# An antibody Fv against a GyrI-like domain

The antibody covers a helix, the neighbouring strands and loops, and the arginine-rich tail of a GyrI-like small molecule binding domain-containing protein from a Methanophagales archaeon. Structures and outcomes are computed, not measured: each effect rests on a prediction model's score for the interface.

Target: MKLAESGEVKVKTTKPQEVAFAVHKGSYQKLGEVFGKLVQWMEENRYAIVGPSVTVCYNDPHTTPEEELVSECQFPVRKRR

Starting Fv, numbered sequentially along each chain: VH: QVQLVQSGAEVKKPGSSVKVSCKASGGIYDYYLFSWVRQAPGQGLEWMGWIIPYDGKTNYAQKFQGRVIITADESSNTAYMELNSLKSEDTAVYYCAKADNYIILPSGGYIPGPLQIWGQGTMVTVSS VL: DIVLTQTPLSLPVSLGDQASISCRSSQSLLNSYGLTYLHWYLQKPGQSPKLLIYKVSNRASGVPDRFSGSGSGTDFTLKISRVEAEDLGVYFCSQSSQPGILTFGAGTKLELK

Structure prediction before any mutation:
Amino acid sequence: MKLAESGEVKVKTTKPQEVAFAVHKGSYQKLGEVFGKLVQWMEENRYAIVGPSVTVCYNDPHTTPEEELVSECQFPVRKRR
Amino acid sequence: QVQLVQSGAEVKKPGSSVKVSCKASGGIYDYYLFSWVRQAPGQGLEWMGWIIPYDGKTNYAQKFQGRVIITADESSNTAYMELNSLKSEDTAVYYCAKADNYIILPSGGYIPGPLQIWGQGTMVTVSS
Amino acid sequence: DIVLTQTPLSLPVSLGDQASISCRSSQSLLNSYGLTYLHWYLQKPGQSPKLLIYKVSNRASGVPDRFSGSGSGTDFTLKISRVEAEDLGVYFCSQSSQPGILTFGAGTKLELK
Repeated sequence: MKLAESGEVKVKTTKPQEVAFAVHKGSYQKLGEVFGKLVQWMEENRYAIVGPSVTVCYNDPHTTPEEELVSECQFPVRKRR
Repeated sequence: QVQLVQSGAEVKKPGSSVKVSCKASGGIYDYYLFSWVRQAPGQGLEWMGWIIPYDGKTNYAQKFQGRVIITADESSNTAYMELNSLKSEDTAVYYCAKADNYIILPSGGYIPGPLQIWGQGTMVTVSS
Repeated sequence: DIVLTQTPLSLPVSLGDQASISCRSSQSLLNSYGLTYLHWYLQKPGQSPKLLIYKVSNRASGVPDRFSGSGSGTDFTLKISRVEAEDLGVYFCSQSSQPGILTFGAGTKLELK
């Protein structure tokens, strides 16, 4: 059986993961600052980052005014002892 | 506070290997990052590589890739650096140092925090 | 790879002088989170390096306020407002903004005239 053409889309199941997060309303150009403040907060509260950051975008940037964009900045974390 | 205590000085012949230990008081697995940095006599600091003991992730400076192996052992709270195929220019003081944190970029790249605590250093002399 | 250039390499001073040490990076050290991982270490004679300043301007615990760091992008400065004898030694700038990589400058020796 020949391999099917490799699709660029695949399915996987992820495990539940504790995240530190902040919700941002406004321009995506500010997301770096939001992630930076989140990093500082995690350091102060003894959370370890255990994976890459994730951005959840709640509305369509093509149809939503910039000041009304809603996104969520996340880091997967684990509390340090 | 946390202290890093390294193994004693070593004299080695060219072509041999050395394994330097770095024992951390207060545990090694709490998402700390340990880095190895060496200093040849009269010279500056040269980064060799780091390890995150919790997940076993390592990264090595390209200069040492293939010659350096960095490991950690939870049961003894000890990080190790092994340098193989020693040459006379490997004569240096070898430091372990700990960063209290690191971040992971969206690309998956690791960004170590500052090296907060340093061991006392281990002199390794390579001579015939 | 990022190169850090320190100037001067040797800085003779009298006690009580103000001292200023420059560190210039070949590439911007600002990362995608808006953070700059540029740090300063002091190695006193016969000792291991010790962290002085992290992320440009934050003093490490126990570091006197006569030490200050500043800068952005590619240009950074460490200042000592009134040099004391305990400040003598070699100062290294270091970056960890390049993913996975640490780099040190060549060092600046602060020494008595």

Initially, light-chain Y33 and L35 lie against the helix, and light-chain K55 pairs with target E43. Heavy-chain I103 and I104 cover target V39, I49, G51 and P52, while heavy-chain D30, Y31, Y54 and D100 gather around target R78 and R80.

## The basic tail and the helix face

The first candidate combines D to E at heavy-chain position 100 with S to T at light-chain position 32. It scores above the start and becomes the working design. Both positions keep their contacts, a backbone hydrogen bond to target R80 and a glancing touch on target G32. The benefit may be indirect: heavy-chain I103 trades target I49 for F75, and heavy-chain I104 gains target V50.

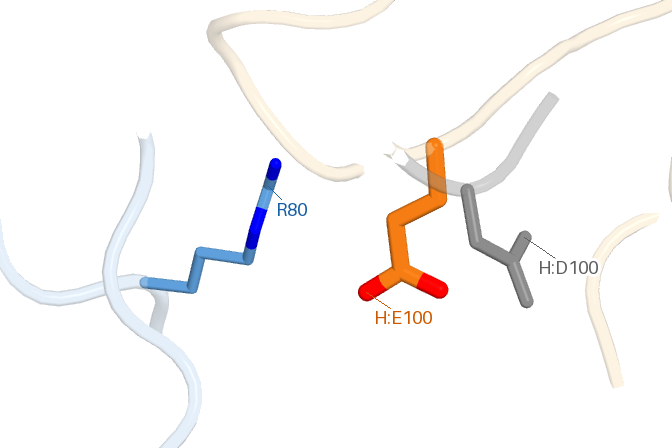
Heavy-chain D to E at position 100, old side chain gray and new orange, with target R80 in blue. Only one of the repeated predictions is pictured each time, with dashes for its possible hydrogen bonds; the discussion ignores those that don't recur across predictions.

Next come heavy-chain Y to W at position 29, E to D at 100 and L to V at 105, with light-chain L to T at 35. The predicted effect is strongly negative, and no reliable pose emerges. Losing leucine's packing against target G36, V39 and Q40 is one possible cause.

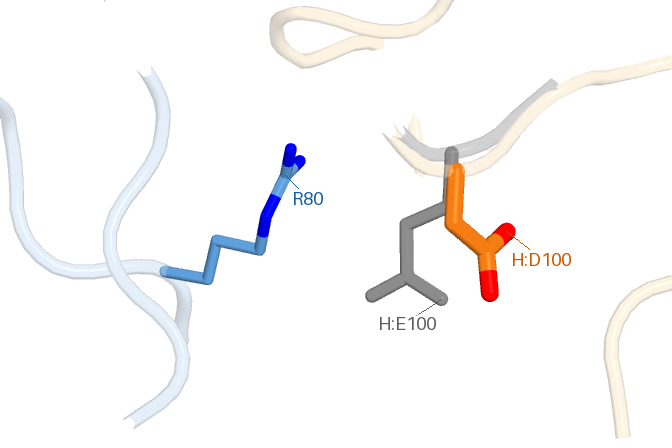
Heavy-chain E to D at position 100 near target R80, overlaid on the earlier pose.

Heavy-chain Y to I at position 102 with light-chain L to N at 35 scores far below the working design, again without a dependable pose. The tyrosine only grazes target I49, so suspicion falls on putting a second polar substitute against the helix.

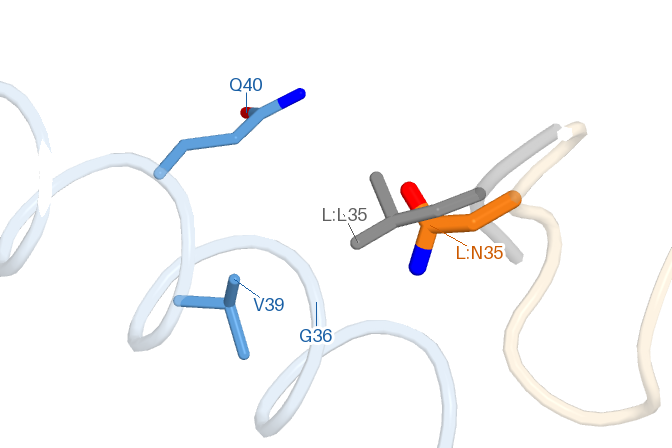
Light-chain L to N at position 35, overlaid on the earlier pose beside target G36, V39 and Q40.

## The central loop and the flanking arginines

Heavy-chain D to N at position 55 and P to S at 106 are predicted to be advantageous, and both are kept. Position 55 has no stable contact either way. Where proline brushes target P52 and S53, serine makes a backbone hydrogen bond to S53, plausibly because removing the ring frees the backbone.

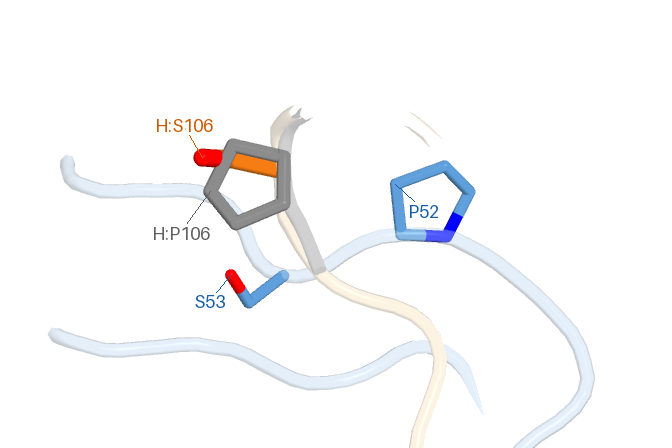
Heavy-chain P to S at position 106, with target P52 and S53.

With heavy-chain Y to H at position 29 and Y to F at 31, predicted affinity decreases sharply. Histidine scarcely reaches target R78. Phenylalanine preserves packing on target A48, V50 and R78 but, lacking the hydroxyl, loses the hydrogen bond to R78. Heavy-chain N101 also loses its bond to target R80, so the cost may be distributed.

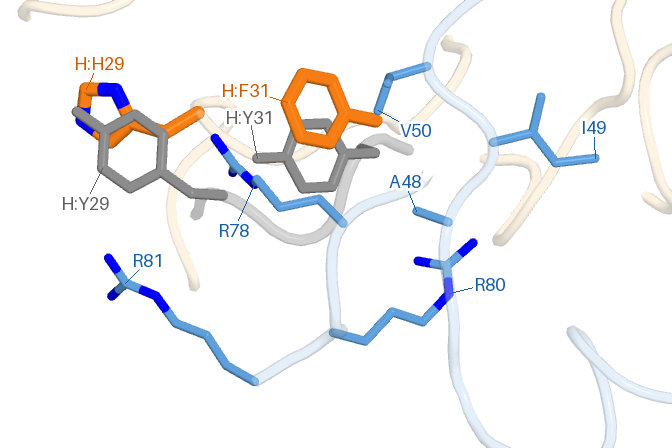
Heavy-chain Y to F at position 31 and Y to H at 29, near target A48, V50 and R78.

Heavy-chain I to T at position 28 with E to R at 100 is far inferior by the score and cannot be placed reliably. The original residues contact target R81 and R80, where another positive charge would probably be repelled.

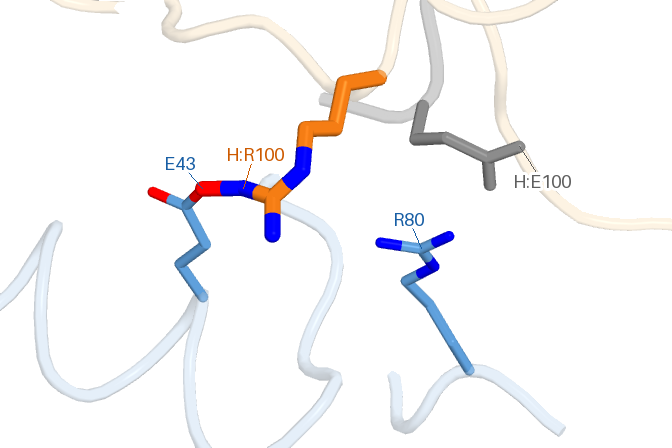
Heavy-chain E to R at position 100, with target E43 and R80.

Another candidate takes heavy-chain I to T at position 28, I to V at 52 and G to N at 109, plus light-chain T to S at 32. It scores above the working design and replaces it. The contacts hardly explain why: threonine loosens the packing on target R81 and the others add nothing, though heavy-chain N101 gains packing on target E43. Threonine's acceptance here points to arginine as the previous candidate's problem.

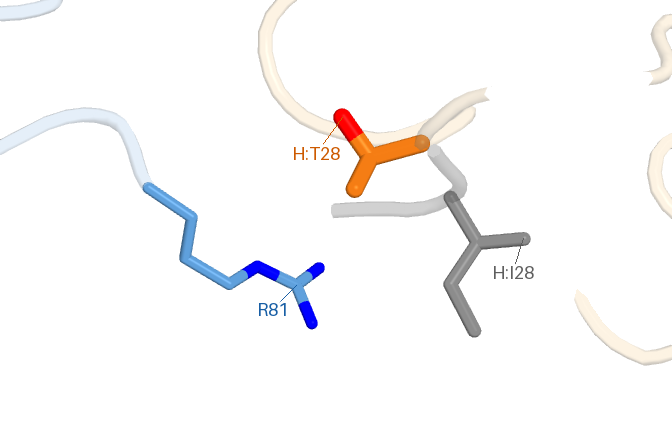
Heavy-chain I to T at position 28, beside target R81.

## The light-chain loops and the interface tyrosines

Light-chain Q to E at position 98 and P to T at 99 are predicted to be tolerated, scoring about level, and are not adopted. Neither position engages the target steadily, before or after.

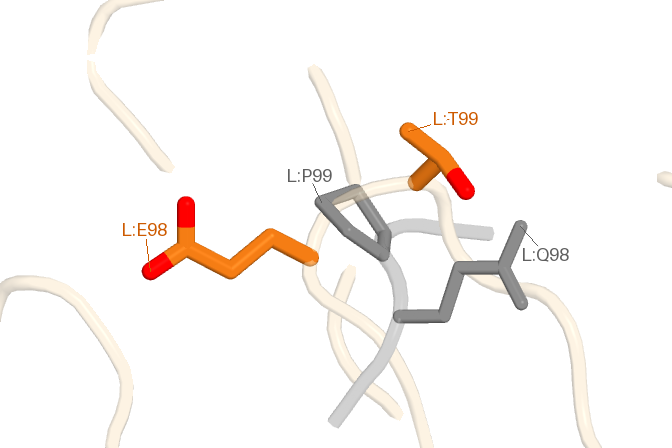
Light-chain Q to E at position 98 and P to T at 99, with no target residue close enough to draw.

Heavy-chain G to P at position 108 with light-chain Y to S at 33 is predicted to be severely damaging, leaving the pose uncertain. The tyrosine rests on target F35, V39 and F75 and hydrogen-bonds to S53. Serine probably cannot fill that space, and proline may also distort its loop.

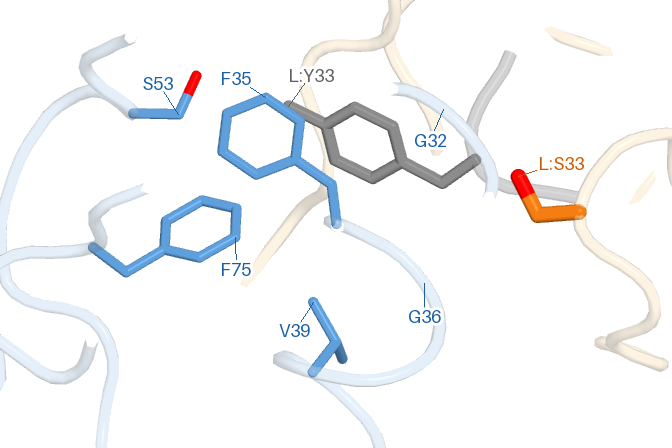
Light-chain Y to S at position 33, with target F35, V39, S53 and F75.

Heavy-chain Y to N at position 31 plus light-chain K to Y at 55 scores far lower, with no trustworthy pose. Asparagine offers less surface to target A48, V50 and R78, while tyrosine cannot reproduce lysine's salt bridge to target E43. Either could matter.

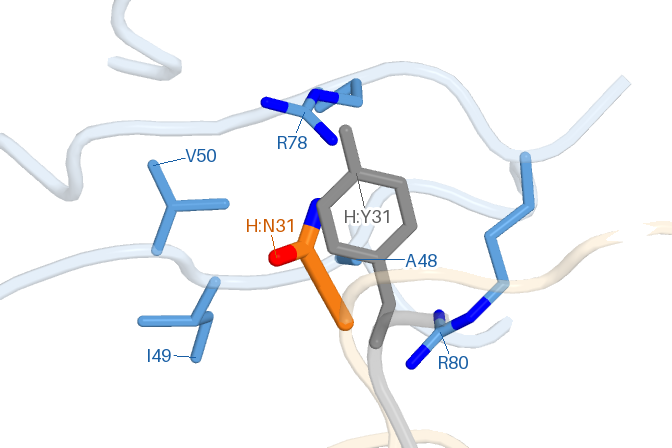
Heavy-chain Y to N at position 31, with target A48, V50 and R78.

For heavy-chain I to N at position 104 with light-chain Y to F at 33, the predicted effect is strongly negative and the placement unresolved. The pair removes both a hydrophobic side chain from target I49, G51 and P52 and a hydroxyl partner for target S53.

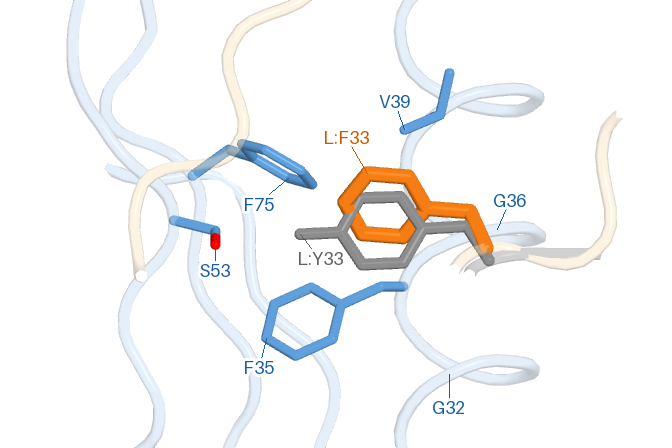
Light-chain Y to F at position 33, overlaid on the earlier pose near target F35, S53 and F75.

Heavy-chain Y to F at positions 31 and 32 accompanies light-chain S to G at 32 and Y to H at 33. This candidate is far inferior by the score and has no credible pose. Position 32 is peripheral in both chains, so disturbed hydrogen bonds from the other two sites to target R78 and S53 seem likelier causes.

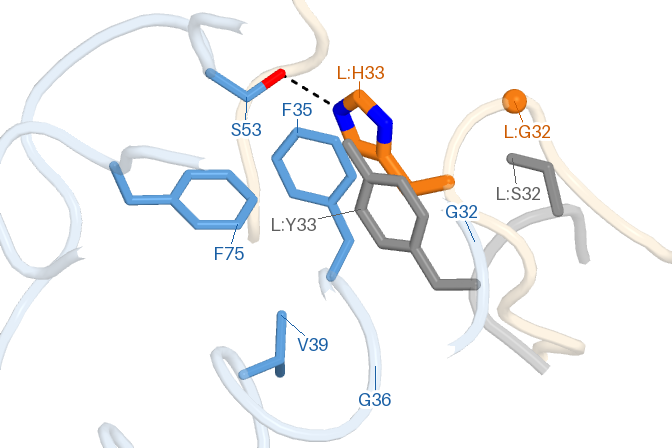
Light-chain Y to H at position 33 and S to G at 32, near target G32, F35 and S53.

Pairing heavy-chain Y to T at position 102 with light-chain Y to F at 33 greatly decreases predicted affinity. Threonine still skims target I49. Phenylalanine keeps target F35 and F75 and adds G32, but loses V39 and the S53 hydrogen bond. That suggests the hydroxyl matters, although heavy-chain E100 also loses its bond to target R80.

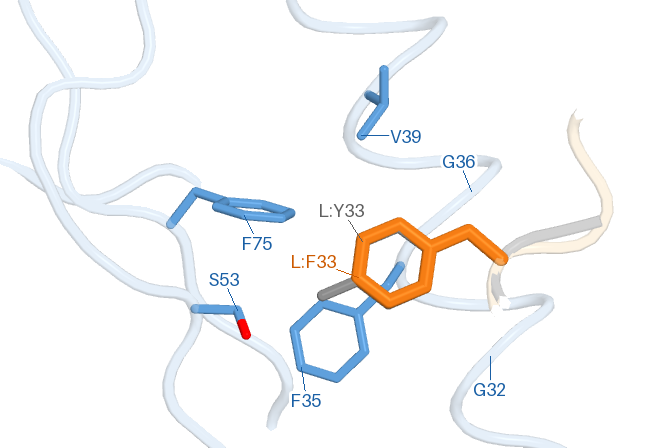
Light-chain Y to F at position 33, with target G32, F35, S53 and F75.

## The hydrophobic ridge and its charged rim

Heavy-chain I to L at position 104 and S to L at 106 score far below the working design, without a settled pose. Both original residues make backbone hydrogen bonds to target S53, and altered branching or added bulk may spoil that close fit.

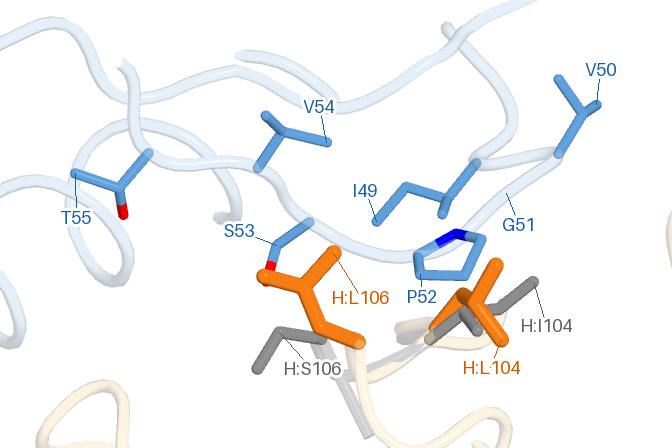
Heavy-chain I to L at position 104 and S to L at 106, overlaid on the earlier pose along target I49 to T55.

Heavy-chain Y to L at position 31 with Q to D at 116 is superior by the score and is carried forward. Leucine retains packing on target A48 and R78 and the backbone bond to R80, giving up V50 and the hydrogen bond to R78. Heavy-chain D30 now forms a salt bridge with target R78, which may compensate. Position 116 makes no steady contact, but an indirect contribution remains possible.

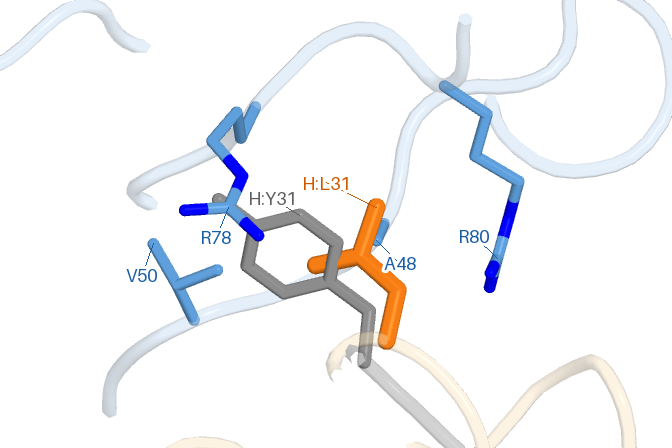
Heavy-chain Y to L at position 31, with target A48, V50, R78 and R80.

Heavy-chain L to Y at position 31 with light-chain Q to E at 98 is predicted to be highly damaging and yields no reliable pose. Contacts do not explain this, since both residues were accommodated earlier. The surrounding sequence may matter.

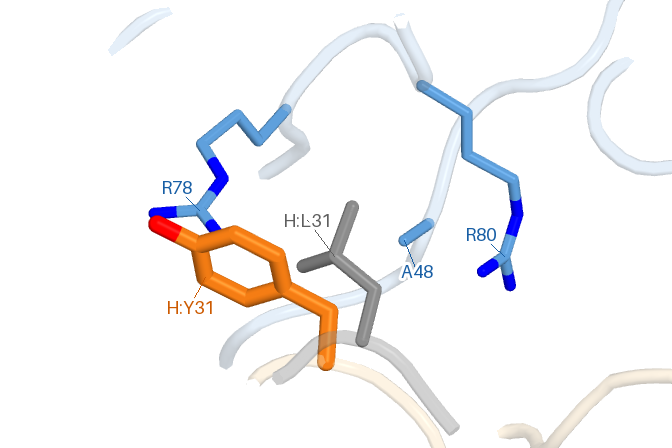
Heavy-chain L to Y at position 31, overlaid on the earlier pose near target A48, R78 and R80.

With heavy-chain N to E at position 101 and I to L at 104, predicted affinity decreases steeply and the pose becomes uncertain. Asparagine lies against target E43 and hydrogen-bonds to R80, so glutamate could be repelled by E43. Leucine may again fit poorly along target I49 to P52.

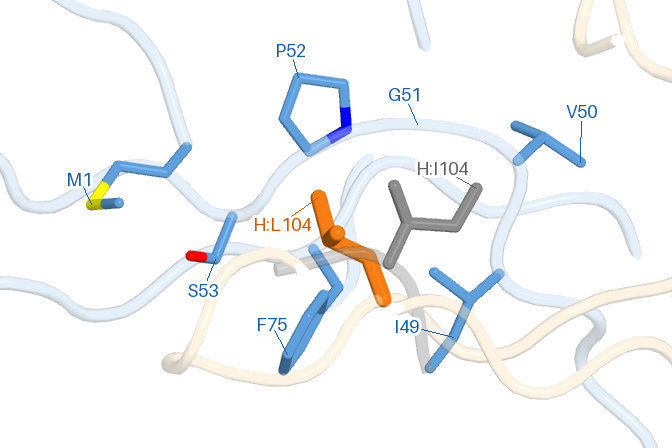
Heavy-chain I to L at position 104, with target I49, V50, G51 and P52.

Heavy-chain D to V at position 30 with light-chain K to H at 55 scores far lower. The salt bridges to target R78 and E43 disappear, neither new residue holds a contact, and the antibody sits differently. These charge pairs may help orient it.

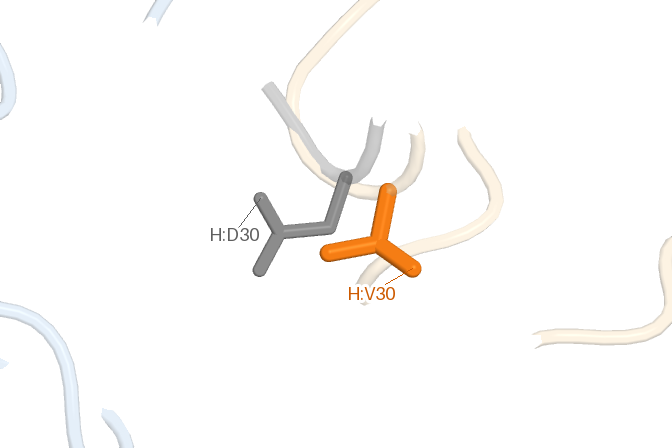
Heavy-chain D to V at position 30, with the old binder overlaid on the new pose and no target residue close enough to draw.

## The whole interface

The best design is the candidate that introduces heavy-chain L31 and D116: VH: QVQLVQSGAEVKKPGSSVKVSCKASGGTYDLYLFSWVRQAPGQGLEWMGWIVPYNGKTNYAQKFQGRVIITADESSNTAYMELNSLKSEDTAVYYCAKAENYIILSSGNYIPGPLDIWGQGTMVTVSS VL: DIVLTQTPLSLPVSLGDQASISCRSSQSLLNSYGLTYLHWYLQKPGQSPKLLIYKVSNRASGVPDRFSGSGSGTDFTLKISRVEAEDLGVYFCSQSSQPGILTFGAGTKLELK

It scores far above the start, with moderate confidence in its predicted interface. It carries heavy-chain T28, L31, V52, N55, E100, S106, N109 and D116, while the light chain is back to its starting sequence.

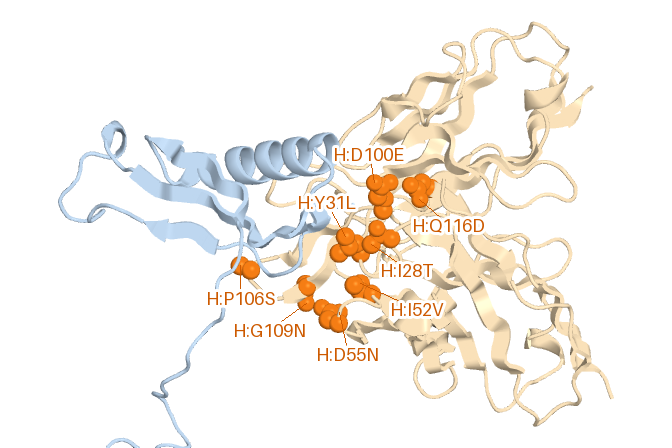
The final complex, target pale blue and binder pale orange, with side chains that differ from the start as orange spheres.

The predictions favor a hydrophobic centre bordered by complementary charges, though no replacement is tested alone. At the centre, they favor light-chain Y33, with its ring on target F35 and F75 and its hydrogen bond to S53, and light-chain L35 against the helix. Heavy-chain I103 and I104 supply branched hydrophobic packing, and small heavy-chain S106 adds a backbone bond to target S53.

At the rim, they favor acidic heavy-chain D30 and E100 opposite target R78 and R46, and basic light-chain K55 opposite target E43. Heavy-chain L31, in the company of D116, suits target A48 and R78, and neutral heavy-chain N101 fits between target E43 and R80. They argue against polar replacements at light-chain 35, substitutes for light-chain Y33 or heavy-chain I104, even conservative ones, and any change that removes the salt bridges or brings like charges together.